Substitutions in a minibinder against a bacterial YbaK domain protein

The target is a bacterial YbaK/aminoacyl-tRNA synthetase-associated domain-containing protein.

Target sequence: MDVLARIVKTLEDAGVTWKQIRHDPVRTSQEAADVRGEPLAIGGKALVVKADETFSLVVISAASRLKSSRLKKTLSARKLRFATPEELADLTGLVPGSVPPFGEPVLPLPVRVDQSILGQDRIAFNAGSLSESIIMDRQEWYLVAGEPEIIDVSMSQE

Starting binder sequence: NKLLKELLAQVEKYKKGIESYNLEEAKVILKLLKKVWRKLVKERRKIEENGESEELQEEYKEAVKLAAKVALEYIKVVEAKIKALKAAEKANQ

A model of the two together, with the target as the first chain:
């Protein structure tokens, strides 16, 4: 079962509703916001990081930037970096920019969510493809994602 | 079926009390509603794994999905109540 199919099953099993949009491939958060017709801020960037020997998913608003030094401290990591495209493909089968903000059973990664997401009423993300977007209620996303640990590791892009 | 009825009854019980909850009661009820919702989601997944009659499984599966949706709606209502109660406490300090 591919990643999009796992997302849809997870949402259906939970009784949530969502909007699914098929579009031309998008590679930036601004392109995604434009094609969706939605504010940048409700975009959820799912970043795969390696903290020491452990890979995990960190979800931040597309209108924010990761503050790497704060994430390193929050995770108590000696080393912190992004997963390489090869590592991402090995872990998830996905290309950069297509990673959805879900752990098991969608992706085999633990999830943490930044405060920048919690201020939004909705969340929009690429659903395992640069050409598929899902938009859903943010509270419902939080519950379905397993109430991930809330962290403060971003700053606004302004 | 008996499990589904019990879970739905719990959801309705929690809904009926919403107007009278204080902050601490609302927090407890929120935790209980989330537990009910998670049990319903888990029950739907188990039905798919069992391999019983396809027609009966599908009917029950849809009933469980609807119950999960109802539970989720009440979770959101209780979260709104908690937010309102916290705002009222701040206004009185």
């Amino acid at each position: 079962m591919d990643v999009l199919a796992r997302i849809v099953k997870t949402l259906e099993d939970a009784g949530v509703t969502w909007k699914q949009i098929r579009h031309d491939p998008v590679r930036t958060s601004q392109e995604a916001a434009d094609v969706r017709g939605e504010p940048l801020a409700i975009g959820g960037k799912a970043l795969v990081v390696k903290a020491d020997e452990t890979f995990s998913l960190v979800v931040i608003s597309a209108a924010s930037r990761l503050k790497s030094s704060r994430l390193k401290k929050t995770l108590s990591a000696r080393k912190l970096r992004f997963a390489t495209p090869e590592e991402l493909a090995d872990l998830t089968g996905l290309v950069p920019g297509s990673v959805p903000p879900f752990g098991e059973p969608v992706l085999p990664l633990p999830v943490r969510v930044d405060q920048s997401i919690l201020g939004q009423d909705r969340i929009a993300f690429n659903a395992g493809s640069l050409s598929e977007s899902i938009i859903m209620d943010r509270q419902e996303w939080y519950l379905v994602a397993g109430e991930p640990e809330i962290i403060d590791v971003s700053m606004s892009q302004e | 079926n008996k499990l589904l009825k019990e879970l739905l009854a719990q959801v309705e019980k929690y809904k009926k009390g919403i107007e009278s909850y204080n902050l601490e009661e609302a927090k407890v009820i929120l935790k209980l509603l989330k537990k009910v919702w998670r049990k319903l989601v888990k029950e739907r997944r188990k039905i798919e794994e069992n391999g019983e009659s396809e027609e009966l499984q599908e009917e029950y599966k849809e009933a469980v999905k609807l119950a999960a949706k109802v539970a989720l709606e009440y979770i959101k209502v209780v979260e709104a109540k908690i937010k309102a109660l916290k705002a009222a406490e701040k206004a009185n300090q």

All structures and binding effects described here are predicted by computation, and none has been measured.

The first variant, R38M+L72M+E79V, is predicted to bind far worse than the starting design. In that design, binder Arg38 forms a salt bridge with target Glu147, Leu72 rests against target Val16 and Glu140, and Glu79 hydrogen bonds to target Gln139. Methionine and valine cannot supply those polar interactions, but the variant has no reliable placement on the target, so the cause is uncertain.

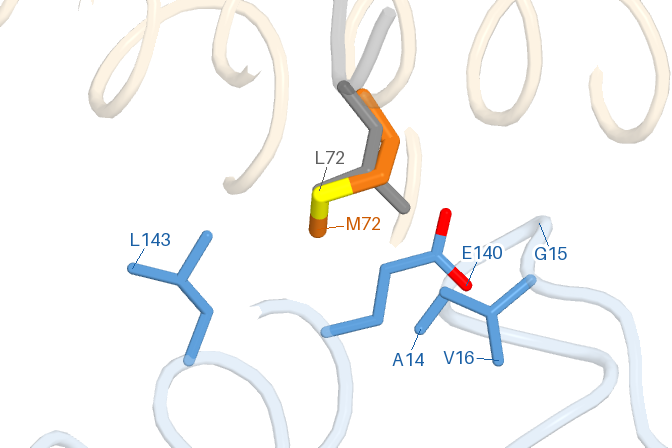
L72M near target Val16, Glu140 and Leu143, with the old side chain in gray, the new one in orange and target residues in blue. These views use one predicted model apiece and draw its polar contacts as dashes; the text follows the consensus of the predictions, so the two can differ.

With R44E+L72I, predicted binding is sharply reduced, and again no dependable complex emerges. Binder Arg44, on the second helix, pairs with target Asp13, which a glutamate would probably repel. Isoleucine at 72 also moves the side-chain branch closer to the backbone, and either substitution could be responsible.

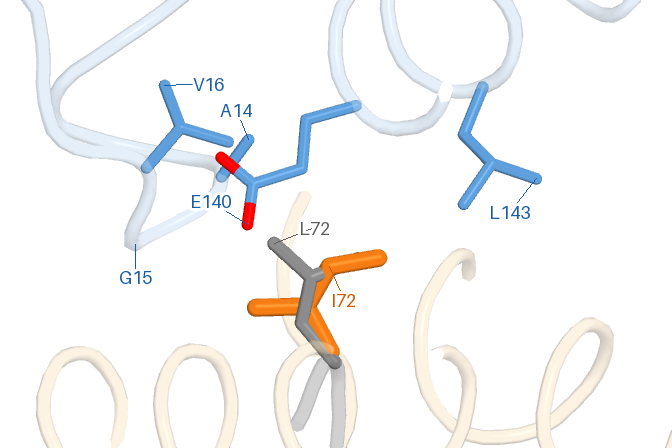
L72I near target Val16, Glu140 and Leu143, with the variant overlaid on the earlier pose.

E48K+A68L is predicted to be beneficial and becomes the working design. Binder Glu48 paired with target Lys9 but sat close to the like charge of Asp13, whereas Lys48 forms a salt bridge with that aspartate. On the third helix, Leu68 lies against target Ala14 and Gly15, where alanine hardly reached the surface. Better charge matching and fuller packing may both contribute. Nearby, binder Arg44 trades its salt bridge for a hydrogen bond to the target's Glu12 backbone, and Ile75 meets target Leu143.

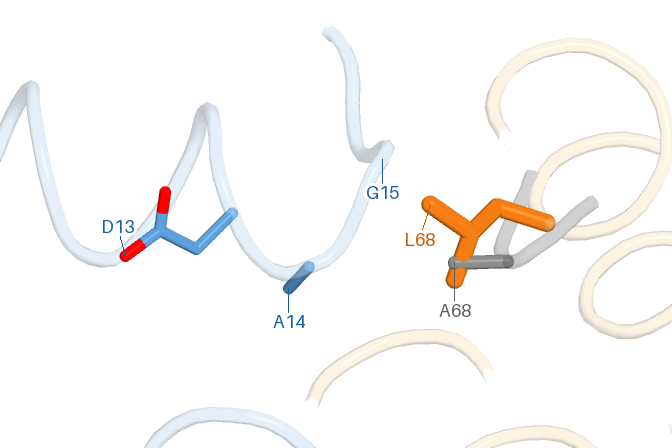
A68L beside target Asp13, Ala14 and Gly15.

R38N+K76H is a much poorer predicted binder. Asn38 makes no lasting contact in place of the arginine's bridge to target Glu147. Binder His76 hydrogen bonds to target Gln139 and Glu140 but gives up the lysine's salt bridges to Asp137 and Glu140. Short, largely neutral side chains seem a poor exchange for long positive ones at this acidic surface.

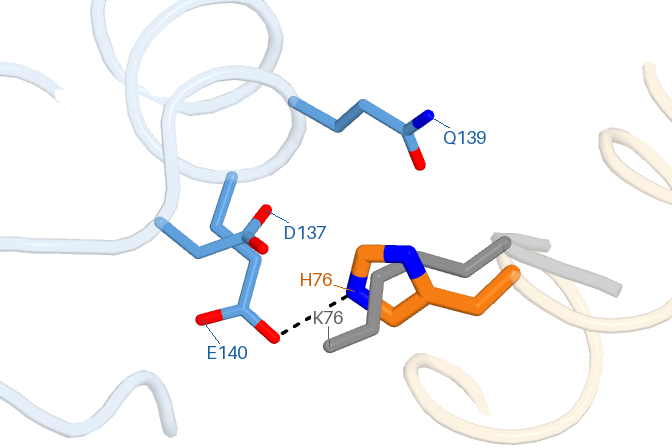
K76H with target Asp137, Gln139 and Glu140.

R44H+L68Q+L72M+I75L is expected to hurt, and the binder shifts on the target. His44 loses the arginine's hold on target Glu12 and Asp13. Gln68 moves from target Ala14 and Gly15 to Val16 and Glu140, while Met72 and Leu75 lie against target Gln139 and Leu143. Binder Arg45 stops packing against Asp13 and Lys76 loses its bridge to Glu140, so the cost may lie in the rearrangement as a whole.

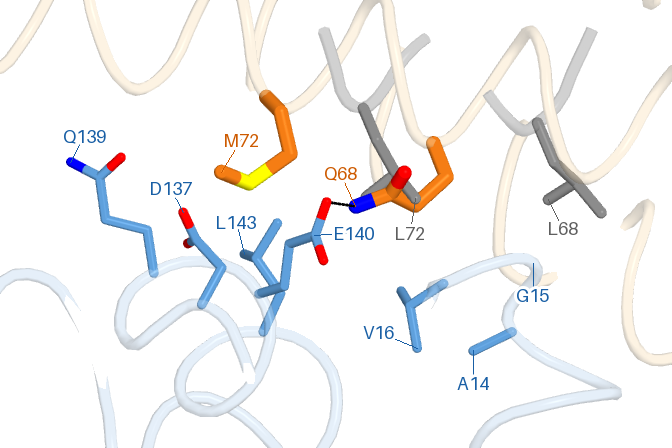
L72M and L68Q among target Ala14, Gly15, Val16, Gln139, Glu140 and Leu143.

Predicted binding falls steeply for R38A+K48Y+L68I. The binder gives up the charges that paired with target Glu147 and Asp13, and reshapes the side chain covering Ala14 and Gly15. Losing the salt bridges is a plausible cause, though the modelled complex is too uncertain to confirm it.

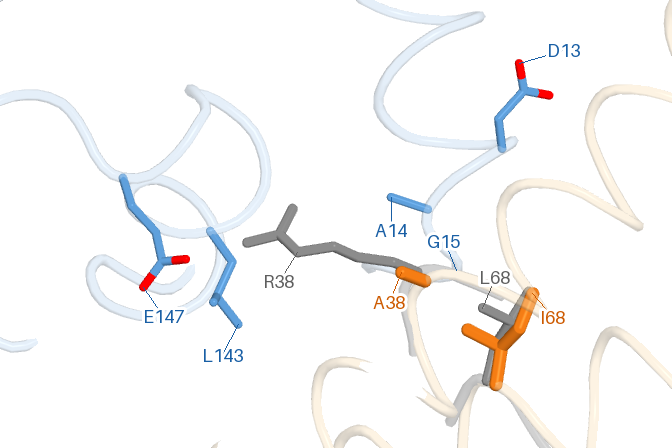
L68I and R38A near target Ala14, Gly15 and Glu147, with the variant overlaid on the earlier pose.

K34R+R38I+L72Q is predicted to be strongly deleterious and has no convincing bound arrangement. Binder Lys34 lies along target Leu143 and shares Glu147 with Arg38. Arginine preserves the charge at 34, but isoleucine removes it at 38, and glutamine puts a polar group where Leu72 covered target Gly15 and Val16.

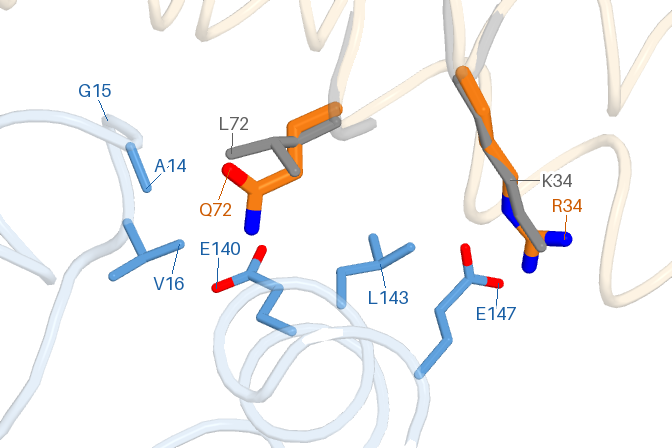
K34R and L72Q near target Val16, Leu143 and Glu147, with the variant overlaid on the earlier pose.

W37M+V41H+I75F+E79Q is also predicted to bind far worse. Binder Trp37 spans target Ala14, Leu143 and Val144 and hydrogen bonds to the Ala14 backbone, a combination methionine cannot reproduce. Larger rings replace Val41, next to target Asp13 and Ala14, and Ile75, next to Leu143, while Glu79 had only grazed Gln139. Disrupted packing seems likely, but without a trustworthy structure no single substitution can be blamed.

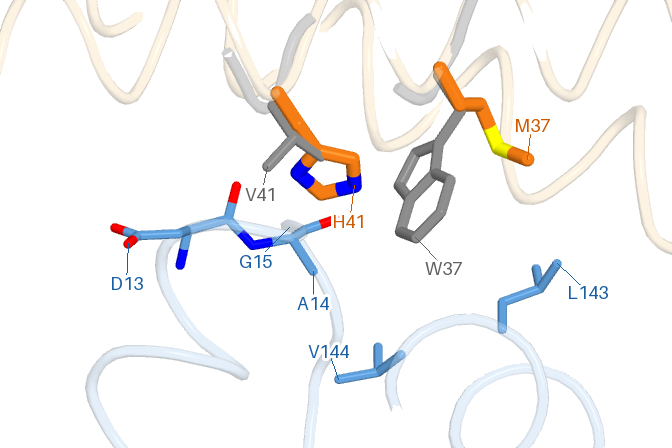
W37M and V41H near target Asp13, Ala14, Leu143 and Val144, with the variant overlaid on the earlier pose.

For K34E+R38N+L68F, predicted binding is greatly reduced and the placement is unresolved. Target Glu147 loses its positive partners at binder positions 34 and 38 and would probably face an acid instead. Phenylalanine may also be too bulky for the space Leu68 occupies over target Ala14 and Gly15.

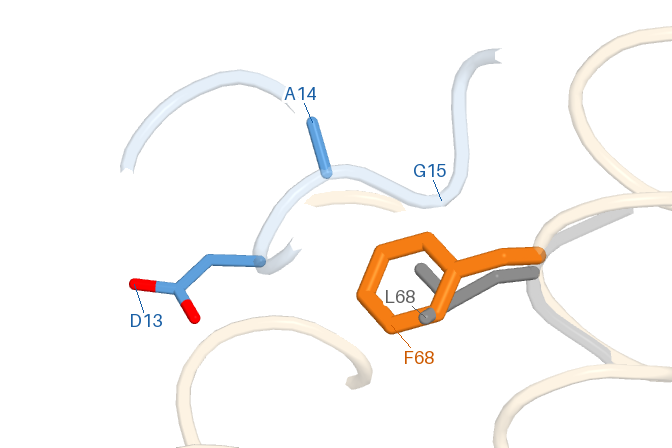
L68F near target Asp13, Ala14 and Gly15, with the variant overlaid on the earlier pose.

R44Y+A67G+L68I is a better predicted binder and takes over as the working design. Tyr44 still lies against target Asp13 but lacks the hydrogen bond to the Glu12 backbone, Ile68 keeps only target Ala14, and position 67 stays out of contact. Binder Leu72 regains target Glu140 as Val41 leaves Ala14. These contacts do not explain the gain, but L68I evidently need not be harmful.

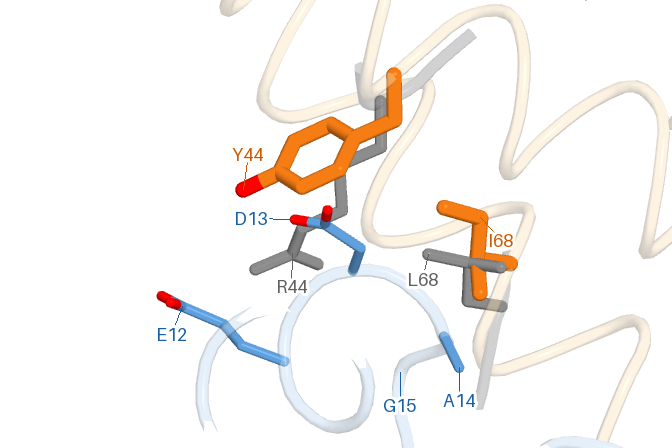
L68I and R44Y beside target Glu12, Asp13, Ala14 and Gly15.

R45N+E79H is expected to hurt considerably. Binder Arg45, although near the like charge of target Lys9, packed against Asp13 and formed a salt bridge with it. Asn45 scarcely reaches that aspartate, and binder Val41 loses it too. His79 gains a hydrogen bond and packing with target Gln139, which suggests that the damage comes from the loosened grip on Asp13.

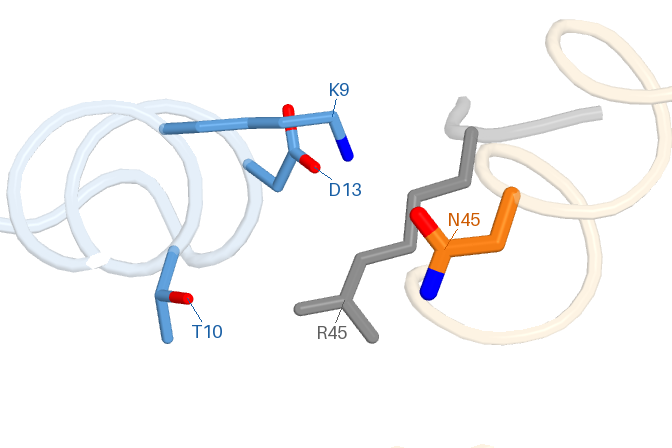
R45N with target Lys9, Thr10 and Asp13.

With V36I+Y44N+I68L+K69R, predicted binding is improved, and all four substitutions are carried into the working design. The small amide of Asn44 hydrogen bonds to the target backbone at Glu12 and Asp13, where tyrosine only packed. Leu68 again covers target Gly15 as well as Ala14. Lys69 merely brushed Gly15, but the longer Arg69 hydrogen bonds to its backbone and forms a salt bridge with target Glu140. Binder Lys48 adds a bridge to target Glu12, and Ile36 stays off the interface. The new polar contacts plausibly help, though none is tested alone.

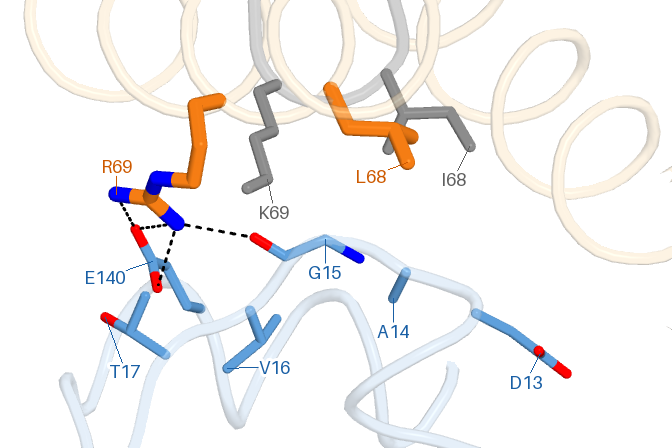
I68L and K69R with target Ala14, Gly15, Val16 and Glu140.

V41R+L66D+R69K+I75S is a poorer predicted binder. Returning to lysine at 69 forfeits the bonds to target Gly15 and Glu140, and Ser75 no longer reaches target Leu143. Arg41 lies against target Asp13 and Ala14 as valine did, without gaining a salt bridge, and Asp66 makes no stable contact. Binder Arg38 also lets go of target Glu147, so several losses probably add up.

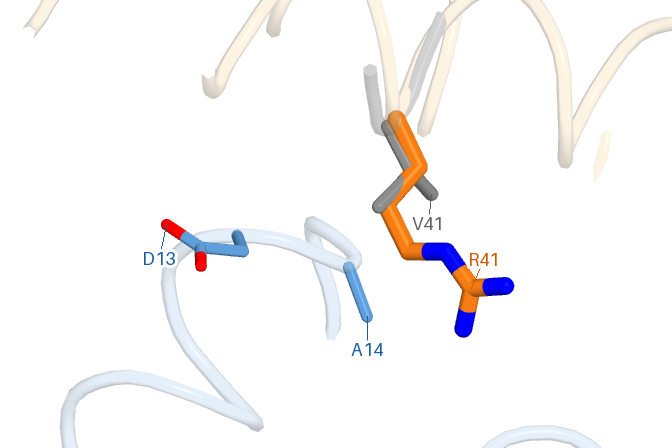
V41R beside target Asp13 and Ala14.

R38L+K76I is predicted to bind much worse. Leu38 falls out of contact, and Ile76 touches only target Gln139, leaving the salt bridges from these positions to Glu147, Asp137 and Glu140 unmade. Binder Lys34 also slips off target Leu143. Hydrophobic side chains appear no more able than the earlier polar pair to stand in for these charges.

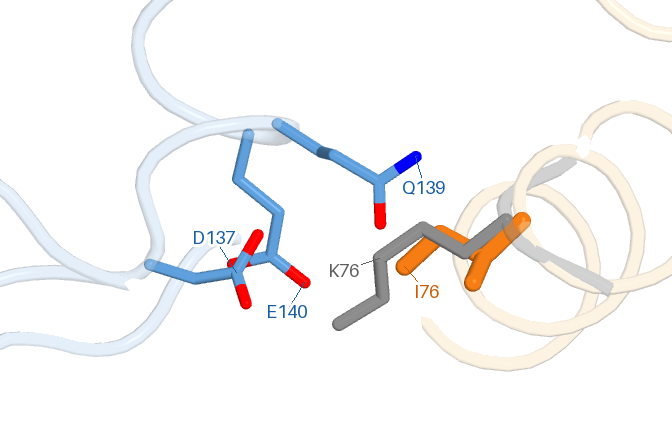
K76I with target Asp137, Gln139 and Glu140.

L3F+E79D is predicted to be neutral, so the working design stays as it is. Binder position 3, on the first helix, does not engage the target, and Asp79 keeps the hydrogen bond to target Gln139 despite being shorter. Binder Lys83 comes near the like charge of target Arg138, with no evident net cost.

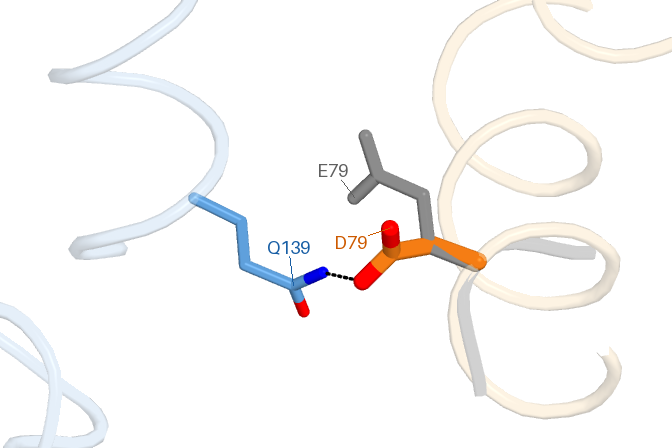
E79D beside target Gln139.

V11I+Q57H+E79D leaves predicted binding essentially unchanged and is not adopted. Binder positions 11 and 57 are out of contact, Asp79 again bonds to target Gln139, and Lys83 again approaches target Arg138. The repeated result suggests that either acid can serve at 79.

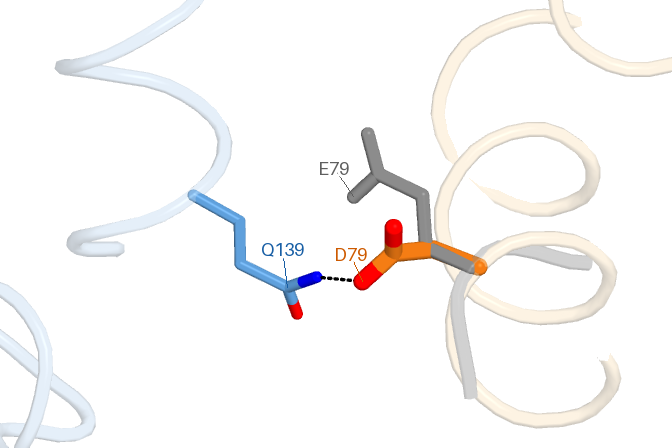
E79D and its neighbor on the target, Gln139.

The best design is therefore the one reached with V36I+Y44N+I68L+K69R. It differs from the start by V36I+R44N+E48K+A67G+A68L+K69R and is predicted to bind far better, with a confidently modelled interface.

Final binder sequence: NKLLKELLAQVEKYKKGIESYNLEEAKVILKLLKKIWRKLVKENRKIKENGESEELQEEYKEAVKLGLRVALEYIKVVEAKIKALKAAEKANQ

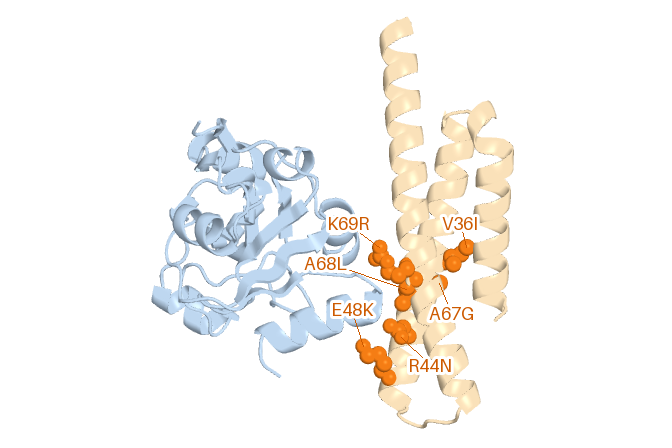
The final complex, with the target in pale blue, the binder in pale orange and side chains that differ from the start as orange spheres.

The predictions favor a binder whose second and third helices surround a small nonpolar patch with long, positive side chains. Binder Lys34 and Arg38 meet target Glu147, Arg45 meets Asp13, Lys48 meets Glu12 and Asp13, Arg69 meets Glu140, and Lys76 meets Asp137 and Glu140. Every variant replacing Arg38 is predicted to bind far worse, although each carries other substitutions too.

Within the patch, they favor binder Trp37 across target Ala14, Leu143 and Val144, with aliphatic side chains around it: Val41 at Asp13 and Ala14, leucine or isoleucine at 68 over Ala14, Leu72 at Val16 and Ile75 at Leu143. Exposed target backbone from Glu12 to Gly15 suits hydrogen-bond donors such as binder Trp37, Asn44 and Arg69, while Gln139 accepts either acid at 79. The predictions argue against shortening or neutralizing the basic side chains that bridge to the target in this design, placing acids opposite Asp13 or Glu147, and making the packing positions polar or much bulkier. Since the substitutions always came in groups, these preferences are inferred from combinations.